Design review of a minibinder against an Alteromonadaceae PBP domain-containing protein

The site on this Alteromonadaceae PBP domain-containing protein posed a mixed chemical problem: arginines and lysines lay among aromatic, aliphatic and polar side chains, and covering such a surface risks stripping water from groups that need it. All structures and binding effects described here were inferred by computation, not observed.

Target sequence: MIREVKRISKSGWLLGIALCCSVILPLRAQEVVSEVQVIVSDSINLDELSAAQLRRIFTMRQRQWPSGEPIKVYVLPNQDPLHQHFTKSQLSMFPYQLERLWNKLVYSGLSERPLEVYSQDQMLKAIGATPGAIGYLSKEIVLEGRGVKKLSVVKGDSHD

Starting binder, 69 residues: DEEEIEYLRKQTERLLKEIEKEVKDEDEAELYDDLVENYEDFIENEENDEEKYEEYLEILKFVLEKVKQ

Structure prediction before any mutation:
């Protein structure tokens, strides 16, 4: 039987993985999930949102800008590390709970899901081409000349 | 595992109480209410998953930083 060897093979497995990793080299730099910036279409005449407003928008509780223009919410796939970090750090929610919320709204006919894009380049292009759009990117992404701008997410609804 | 889950649960509930004490305005109160609702849903619907508890603790740490400022 090999059950006793499981613990030893865990150690041997780790050593084997280390050897493979050193040979393969960093073909791809380990992608670090960086800080997140909230971005909107340049058409939006706002520079700030509160954390509460951001949550209302991404949970589809608020569907219009103050101007009356419809909000077009864009998201990365649920499994995307940036999406998961954004949801936890900015929305204070579990990613799976947010996904379940959206599915529930669709199945009940109360709302639509956010629009899904599959890369940060697609996010940037979609936001820049879509009036009323909001989404997020890594802070490392340069926004210059792309039809988008950063929104500051401020603490609370202090109105300041 | 069961002992670790109980420890994580206690830490989670301790942080929730700490956040409640720091709430100072309507936005923070709304955030706290949402947080409690999400936790209750997590407790009702999730298995004993240490990884998910650690994820929730991460969320609470972000929130605590916000409300203490």

Each candidate was built from and compared with the reference, the best design up to that point. All replacements were in the binder.

Candidate 1. Ile59→Asp and Phe62→Leu altered helix 3 of the starting binder, which had no reliable placement on the target and thus no assignable contacts. Predicted binding was reduced. The candidate also lacked a dependable pose, leaving the loss unexplained.

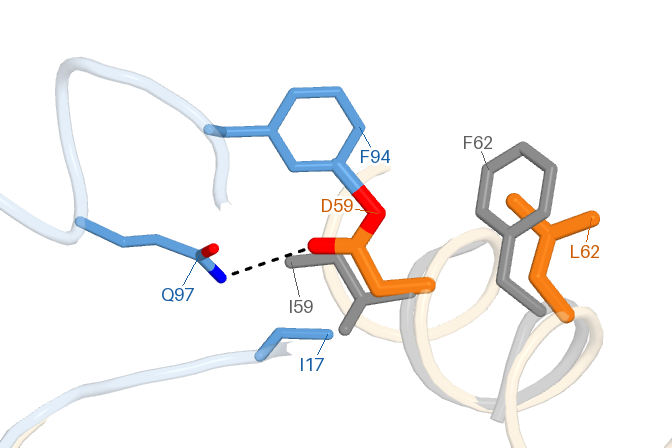
Ile59→Asp and Phe62→Leu near target Ile17, Phe94 and Gln97, with old side chains gray, new ones orange and target residues blue. Dashes in these pictures mark polar contacts in a single prediction; the text counts only contacts that most of the models share.

Candidate 2. Glu30→Leu removed a charge from helix 2, and Tyr56→Glu added one to helix 3; neither old residue had a known partner. The pair was predicted to bind worse, again without a trustworthy placement.

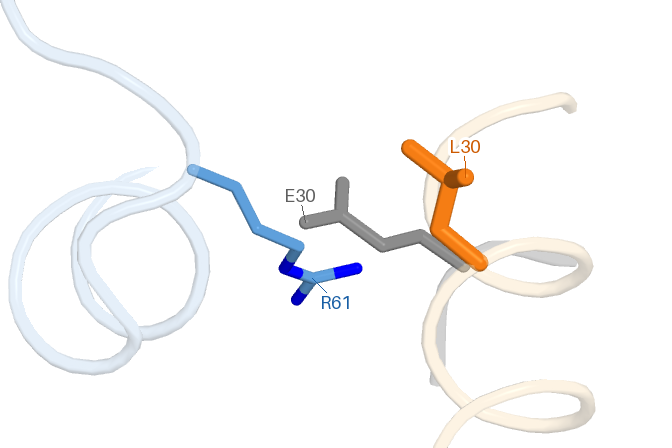
Glu30→Leu near target Arg61.

Candidate 3. Leu31→Gln, Glu55→Asp and Ile59→Lys changed helices 2 and 3 of the still unplaced binder. A predicted loss followed. Two hydrophobic side chains had become polar, but no interface emerged to show whether that mattered.

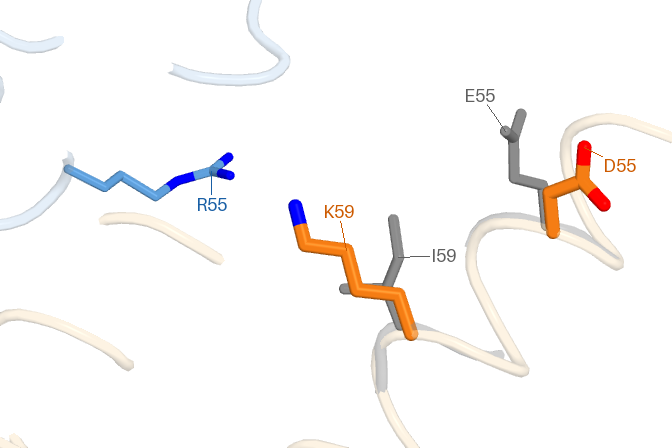
Ile59→Lys and Glu55→Asp, with target Arg55.

Candidate 4. Glu28→Gln neutralized a helix 2 acid and Ile59→Ser shrank a helix 3 side chain, both without established contacts. Predicted binding fell, and the pose remained uncertain.

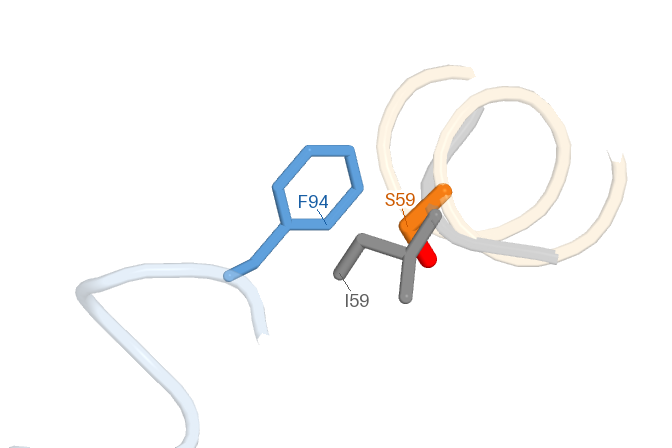
Ile59→Ser near target Phe94.

Candidate 5. Asp41→Glu lengthened a helix 2 acid, and Ile59→Met unbranched a hydrophobic side chain; neither had defined contacts. This candidate was predicted to bind better and became the reference. In a now credible pose, Met59 rested against target Ser92 and Met93, while Glu41 grazed target Gln97 and Arg100. Flexible packing and longer reach may both have helped.

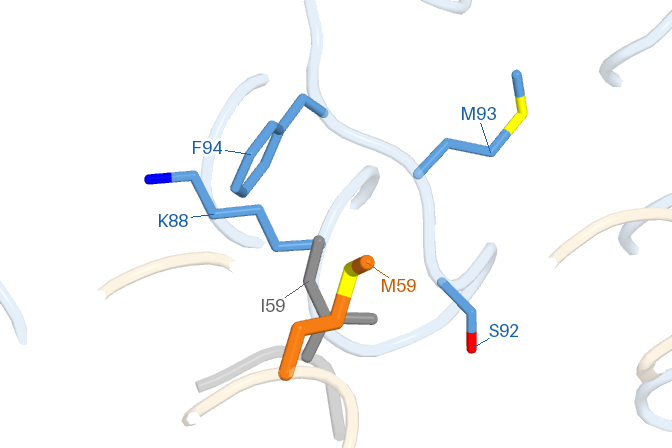
Ile59→Met beside target Lys88, Ser92, Met93 and Phe94.

Candidate 6. Glu20→Lys, Asn38→Phe and Tyr56→Glu came together. Glu20, in helix 1, had no persistent partner; Asn38, in helix 2, lay against target Gln97 and hydrogen-bonded to it through its own backbone; Tyr56 met target Phe94. The predicted gain was large, and all three were kept. The binder shifted: Phe38 contacted target Met93, Gln97 and Leu101, and Met59 reached target Lys88. Lys20 stayed clear, and Glu56 only skimmed the surface. Burial of the new ring was a plausible but unisolated cause.

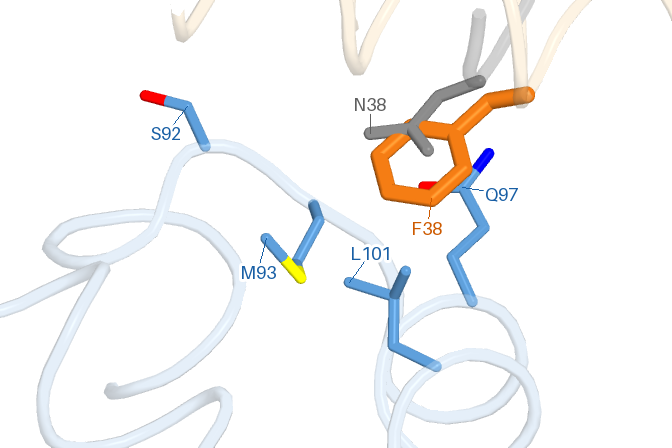
Asn38→Phe among target Ser92, Met93, Gln97 and Leu101.

Candidate 7. Glu30→Gln neutralized a residue salt-bridged to target Arg56, Glu50→Ile changed a helix 3 position without lasting contacts, and Glu56→Tyr restored the ring where glutamate had brushed target Phe94, Tyr96 and Gln97. Predicted binding improved, making this the reference. The pose moved again, with Gln30 against target Arg61, Tyr56 grazing target Phe94 and Ile50 still clear. Phe38 exchanged target Met93 and Leu101 for Phe94, binder Phe42 met target Tyr96, and the backbone of binder Asp34 bonded to target Gln97. The new aromatic packing may have outweighed the lost salt bridge.

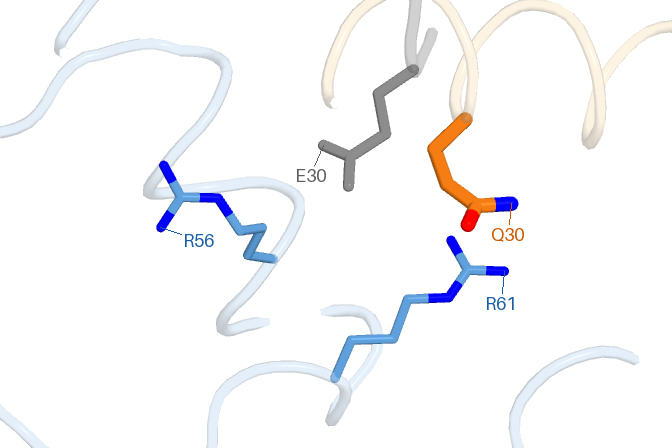
Glu30→Gln near target Arg56 and Arg61.

Candidate 8. Gln30→Glu, Leu35→Gln and Val67→Leu replaced, respectively, a neighbor of target Arg61, a helix 2 residue brushing target Gln97, and a helix 3 residue without stable contacts. Predicted binding was greatly reduced. Glu30 formed a salt bridge with target Arg61 and Gln35 bonded to the target Ser92 backbone, but the binder shifted. Its Asp27 lost target Ala52 and the salt bridge to Arg56, and its Asp34 lost the bond to target Gln97. The new polar contacts apparently did not compensate.

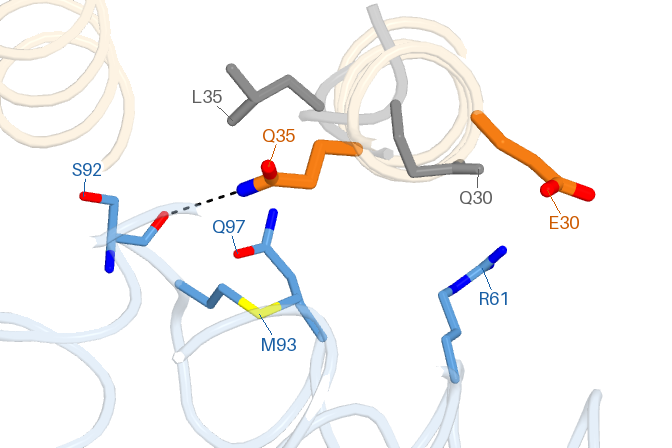
Leu35→Gln and Gln30→Glu with target Arg61, Ser92, Met93 and Gln97.

Candidate 9. Glu55→Asp and Tyr56→Glu changed adjacent residues, both lightly touching target Phe94. A large predicted loss resulted, with no reliable pose. Such faint contacts explained little, and Glu56 had been tolerated in candidate 6, so context probably mattered.

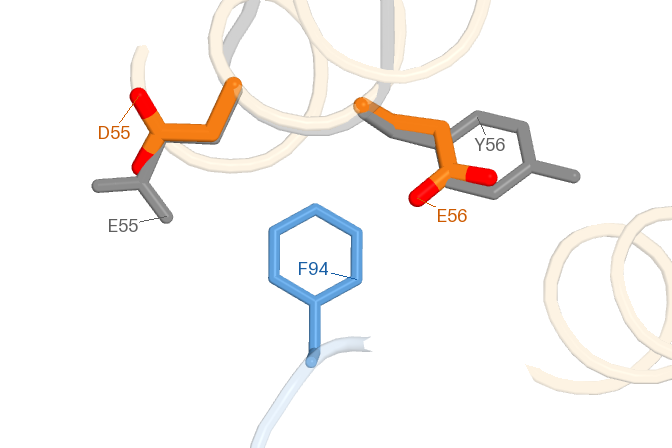
Glu55→Asp and Tyr56→Glu near target Phe94, overlaid on the reference pose.

Candidate 10. Leu35→Gln and Glu55→Asp altered marginal contacts with target Gln97 and Phe94, respectively, while Ile43→Val changed a helix 2 residue with no regular partner. The candidate was predicted to bind worse. Gln35 again bonded to the target Ser92 backbone, and Phe38 slid from target Phe94 back to Met93 and Leu101. The likely costs were the broken links from binder Asp34 to target Gln97 and binder Glu41 to target Lys104.

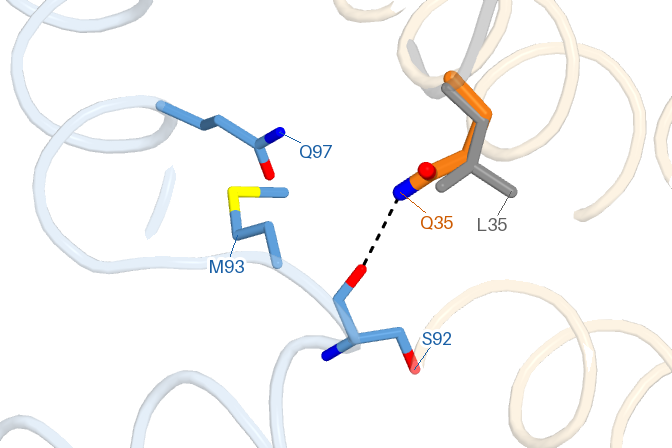
Leu35→Gln near target Ser92, Met93 and Gln97.

Candidate 11. Gln30→Glu, at the contact with target Arg61, was paired with Glu55→Asp, at the edge of target Phe94. Predicted binding dropped sharply. In a shifted pose, Glu30 traded packing on target Arg61 for a salt bridge, while Asp55 still grazed target Phe94. The contacts offered no clear reason for so large a loss.

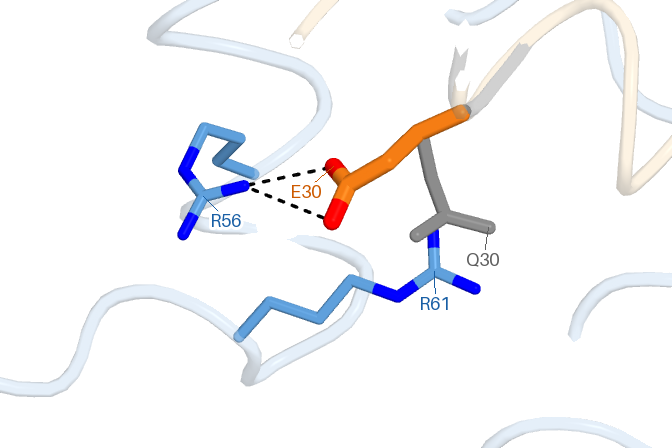
Gln30→Glu with target Arg56 and Arg61.

Candidate 12. Gln30→Tyr and Leu35→Asn changed residues near target Arg61 and Gln97, and Glu41→Asp shortened the acid bridging target Arg100 and Lys104. The predicted loss was large, and the placement became uncertain. Reduced reach at position 41 was one possible cause among three.

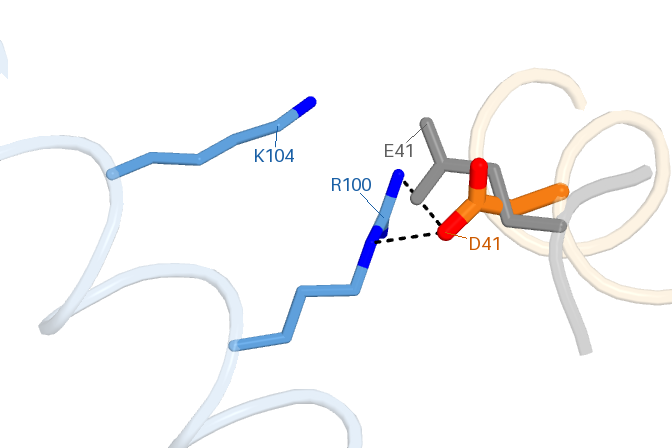
Glu41→Asp near target Arg100 and Lys104.

Candidate 13. Asp27→Glu lengthened the helix 2 residue touching target Ala52 and paired with Arg56. Glu41→Ala removed the partner of target Arg100 and Lys104, and Glu55→Asp shortened a neighbor of target Phe94. This combination was predicted to bind much worse and had no dependable pose. Alanine could form no salt bridges, which probably contributed.

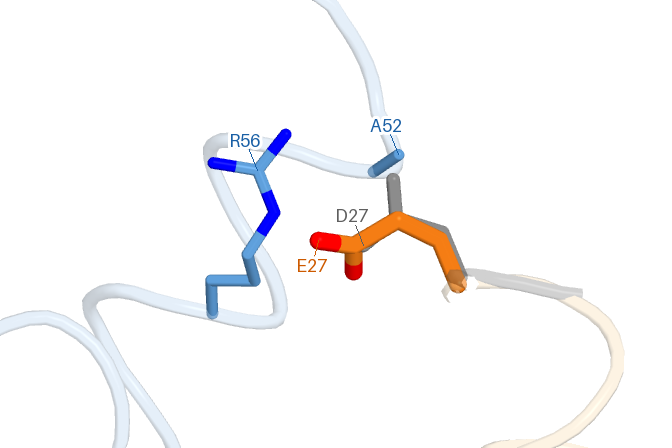
Asp27→Glu near target Ala52 and Arg56, overlaid on the reference pose.

Candidate 14. Phe38→Asn removed the ring on target Phe94 and Gln97, Glu41→Asp shortened the link to target Arg100 and Lys104, and Met59→Phe replaced the side chain spanning target Lys88, Ser92, Met93 and Phe94. Predicted binding was much reduced. Asn38 hydrogen-bonded to target Tyr96 but left Phe94, and binder Phe42 lost target Tyr96. Asp41 kept only target Arg100, and Phe59 missed target Lys88, which binder Glu55 now paired with. Weaker packing and shorter reach may have shared the blame.

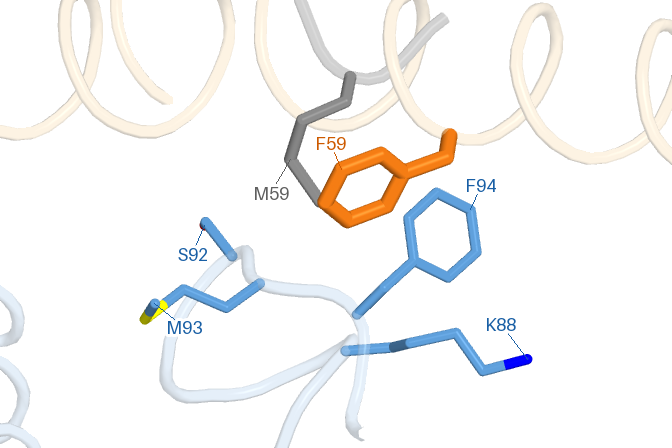
Met59→Phe beside target Lys88, Ser92, Met93 and Phe94.

Candidate 15. Asp27→Lys reversed the charge facing target Arg56, Gln30→Glu added one beside target Arg61, and Tyr56→Phe removed a hydroxyl near target Phe94. A large predicted loss came with no credible pose. Repulsion between Lys27 and the target arginines was plausible, though Glu30 had accompanied other losses too.

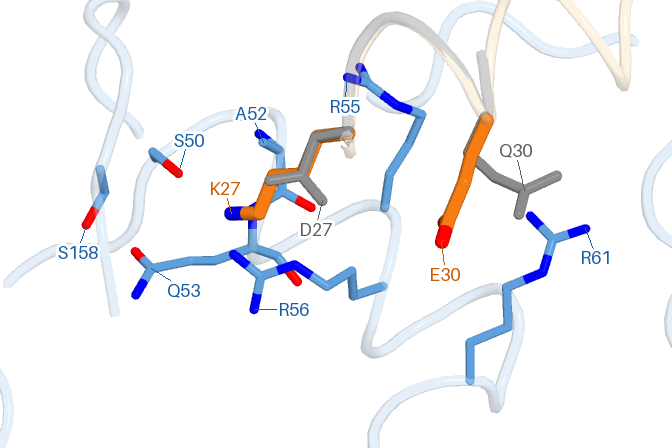
Asp27→Lys and Gln30→Glu near target Ala52, Arg55, Arg56 and Arg61, overlaid on the reference pose.

Candidate 16. Glu37→Gln and Glu41→Ala removed helix 2 acids paired with target Lys104 and, for Glu41, Arg100; Tyr56→Arg changed a light contact with target Phe94. Predicted binding fell steeply, and no reliable placement remained. Losing negative charge and adding positive charge probably suited this basic surface poorly.

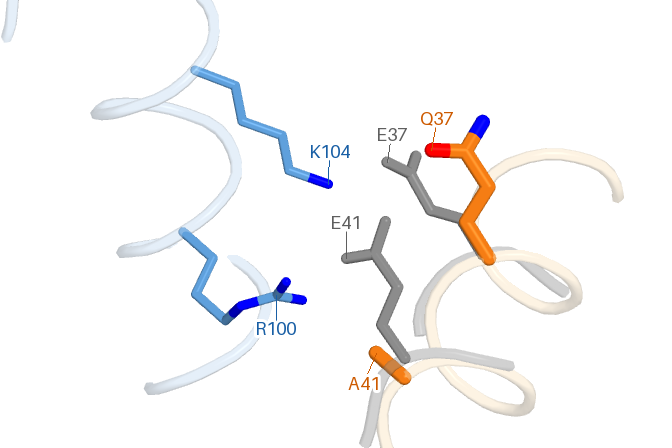
Glu41→Ala and Glu37→Gln near target Arg100 and Lys104, overlaid on the reference pose.

Candidate 17. Gln30→Glu and Leu35→Gln revisited the contacts with target Arg61 and Gln97, this time with Val67 intact. The pair was predicted to bind far worse. Glu30 bridged to target Arg61, and Gln35 bonded to target Arg55 and the Ser92 backbone. As in candidate 8, the binder shifted and its Asp27 and Asp34 contacts broke, suggesting that Val67→Leu had not been needed for that loss.

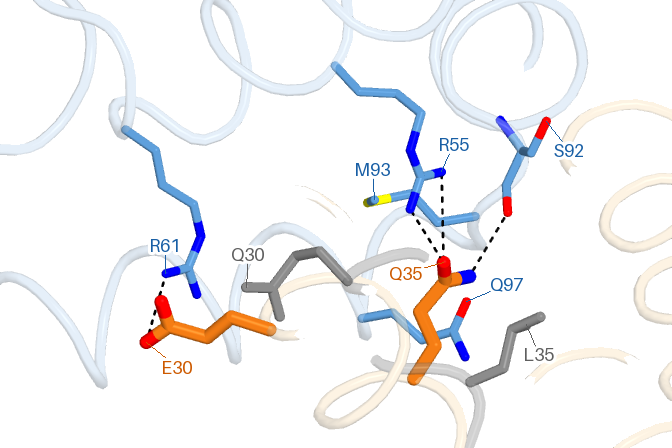
Leu35→Gln and Gln30→Glu with target Arg55, Arg61, Ser92, Met93 and Gln97.

Candidate 18. Phe38→Leu, Glu41→Val and Met59→Asn replaced the ring on target Phe94, the acid at target Arg100 and Lys104, and the packing around target Met93. The predicted loss was large, with no trustworthy pose. Surrendering charge pairing and nonpolar surface together was the likely reason.

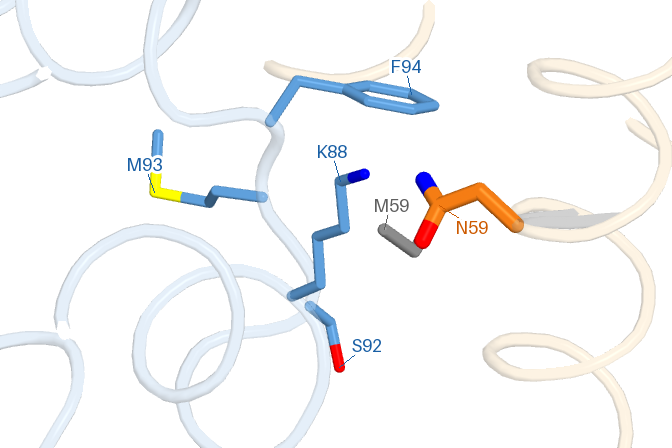
Met59→Asn near target Lys88, Ser92, Met93 and Phe94, overlaid on the reference pose.

Candidate 19. Asp25→Glu lengthened a loop acid close to the like-charged target Asp157, and Glu55→Arg reversed a charge grazing target Phe94. Predicted binding was greatly reduced, and the pose became uncertain. The first replacement kept a possible repulsion, and the second may have added one near target Lys88.

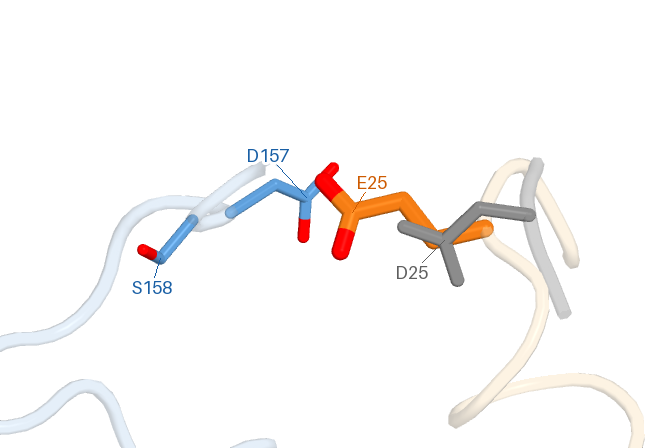
Asp25→Glu near target Asp157 and Ser158, overlaid on the reference pose.

Candidate 7 was the best overall, predicted to bind far better than the start and with a confidently modelled interface. It carried Glu20→Lys, Glu30→Gln, Asn38→Phe, Asp41→Glu, Glu50→Ile and Ile59→Met.

Final sequence: DEEEIEYLRKQTERLLKEIKKEVKDEDEAQLYDDLVEFYEEFIENEENDIEKYEEYLEMLKFVLEKVKQ

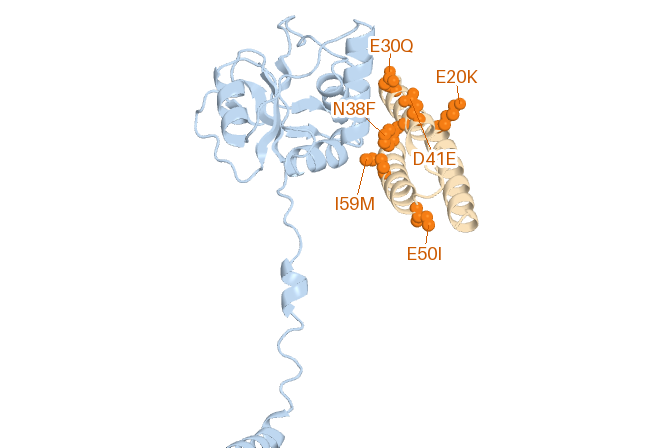
The final complex, with the target pale blue, the binder pale orange and side chains differing from the start as orange spheres.

The predictions favored nonpolar packing flanked by acids, although no replacement was tested alone. The binder's Phe38 and Phe42 met target Phe94 and Tyr96, its flexible Met59 spanned target Lys88 and Ser92 through Phe94, and its Phe62 and Leu31 covered target Ser89 and Arg55. Among the binder's acids, Asp27 paired with target Arg56, Asp34 with Arg61 and Glu37 with Lys104, while Glu41 needed its length, it appeared, to reach both Arg100 and Lys104.

Extra polar contacts did not guarantee a predicted gain: neutral glutamine was favored at binder position 30 and leucine at 35. The predictions argued against combinations that shortened or neutralized binder Glu41, removed the Phe38 ring, made position 59 polar, replaced Glu55, or brought positive charge toward this basic site.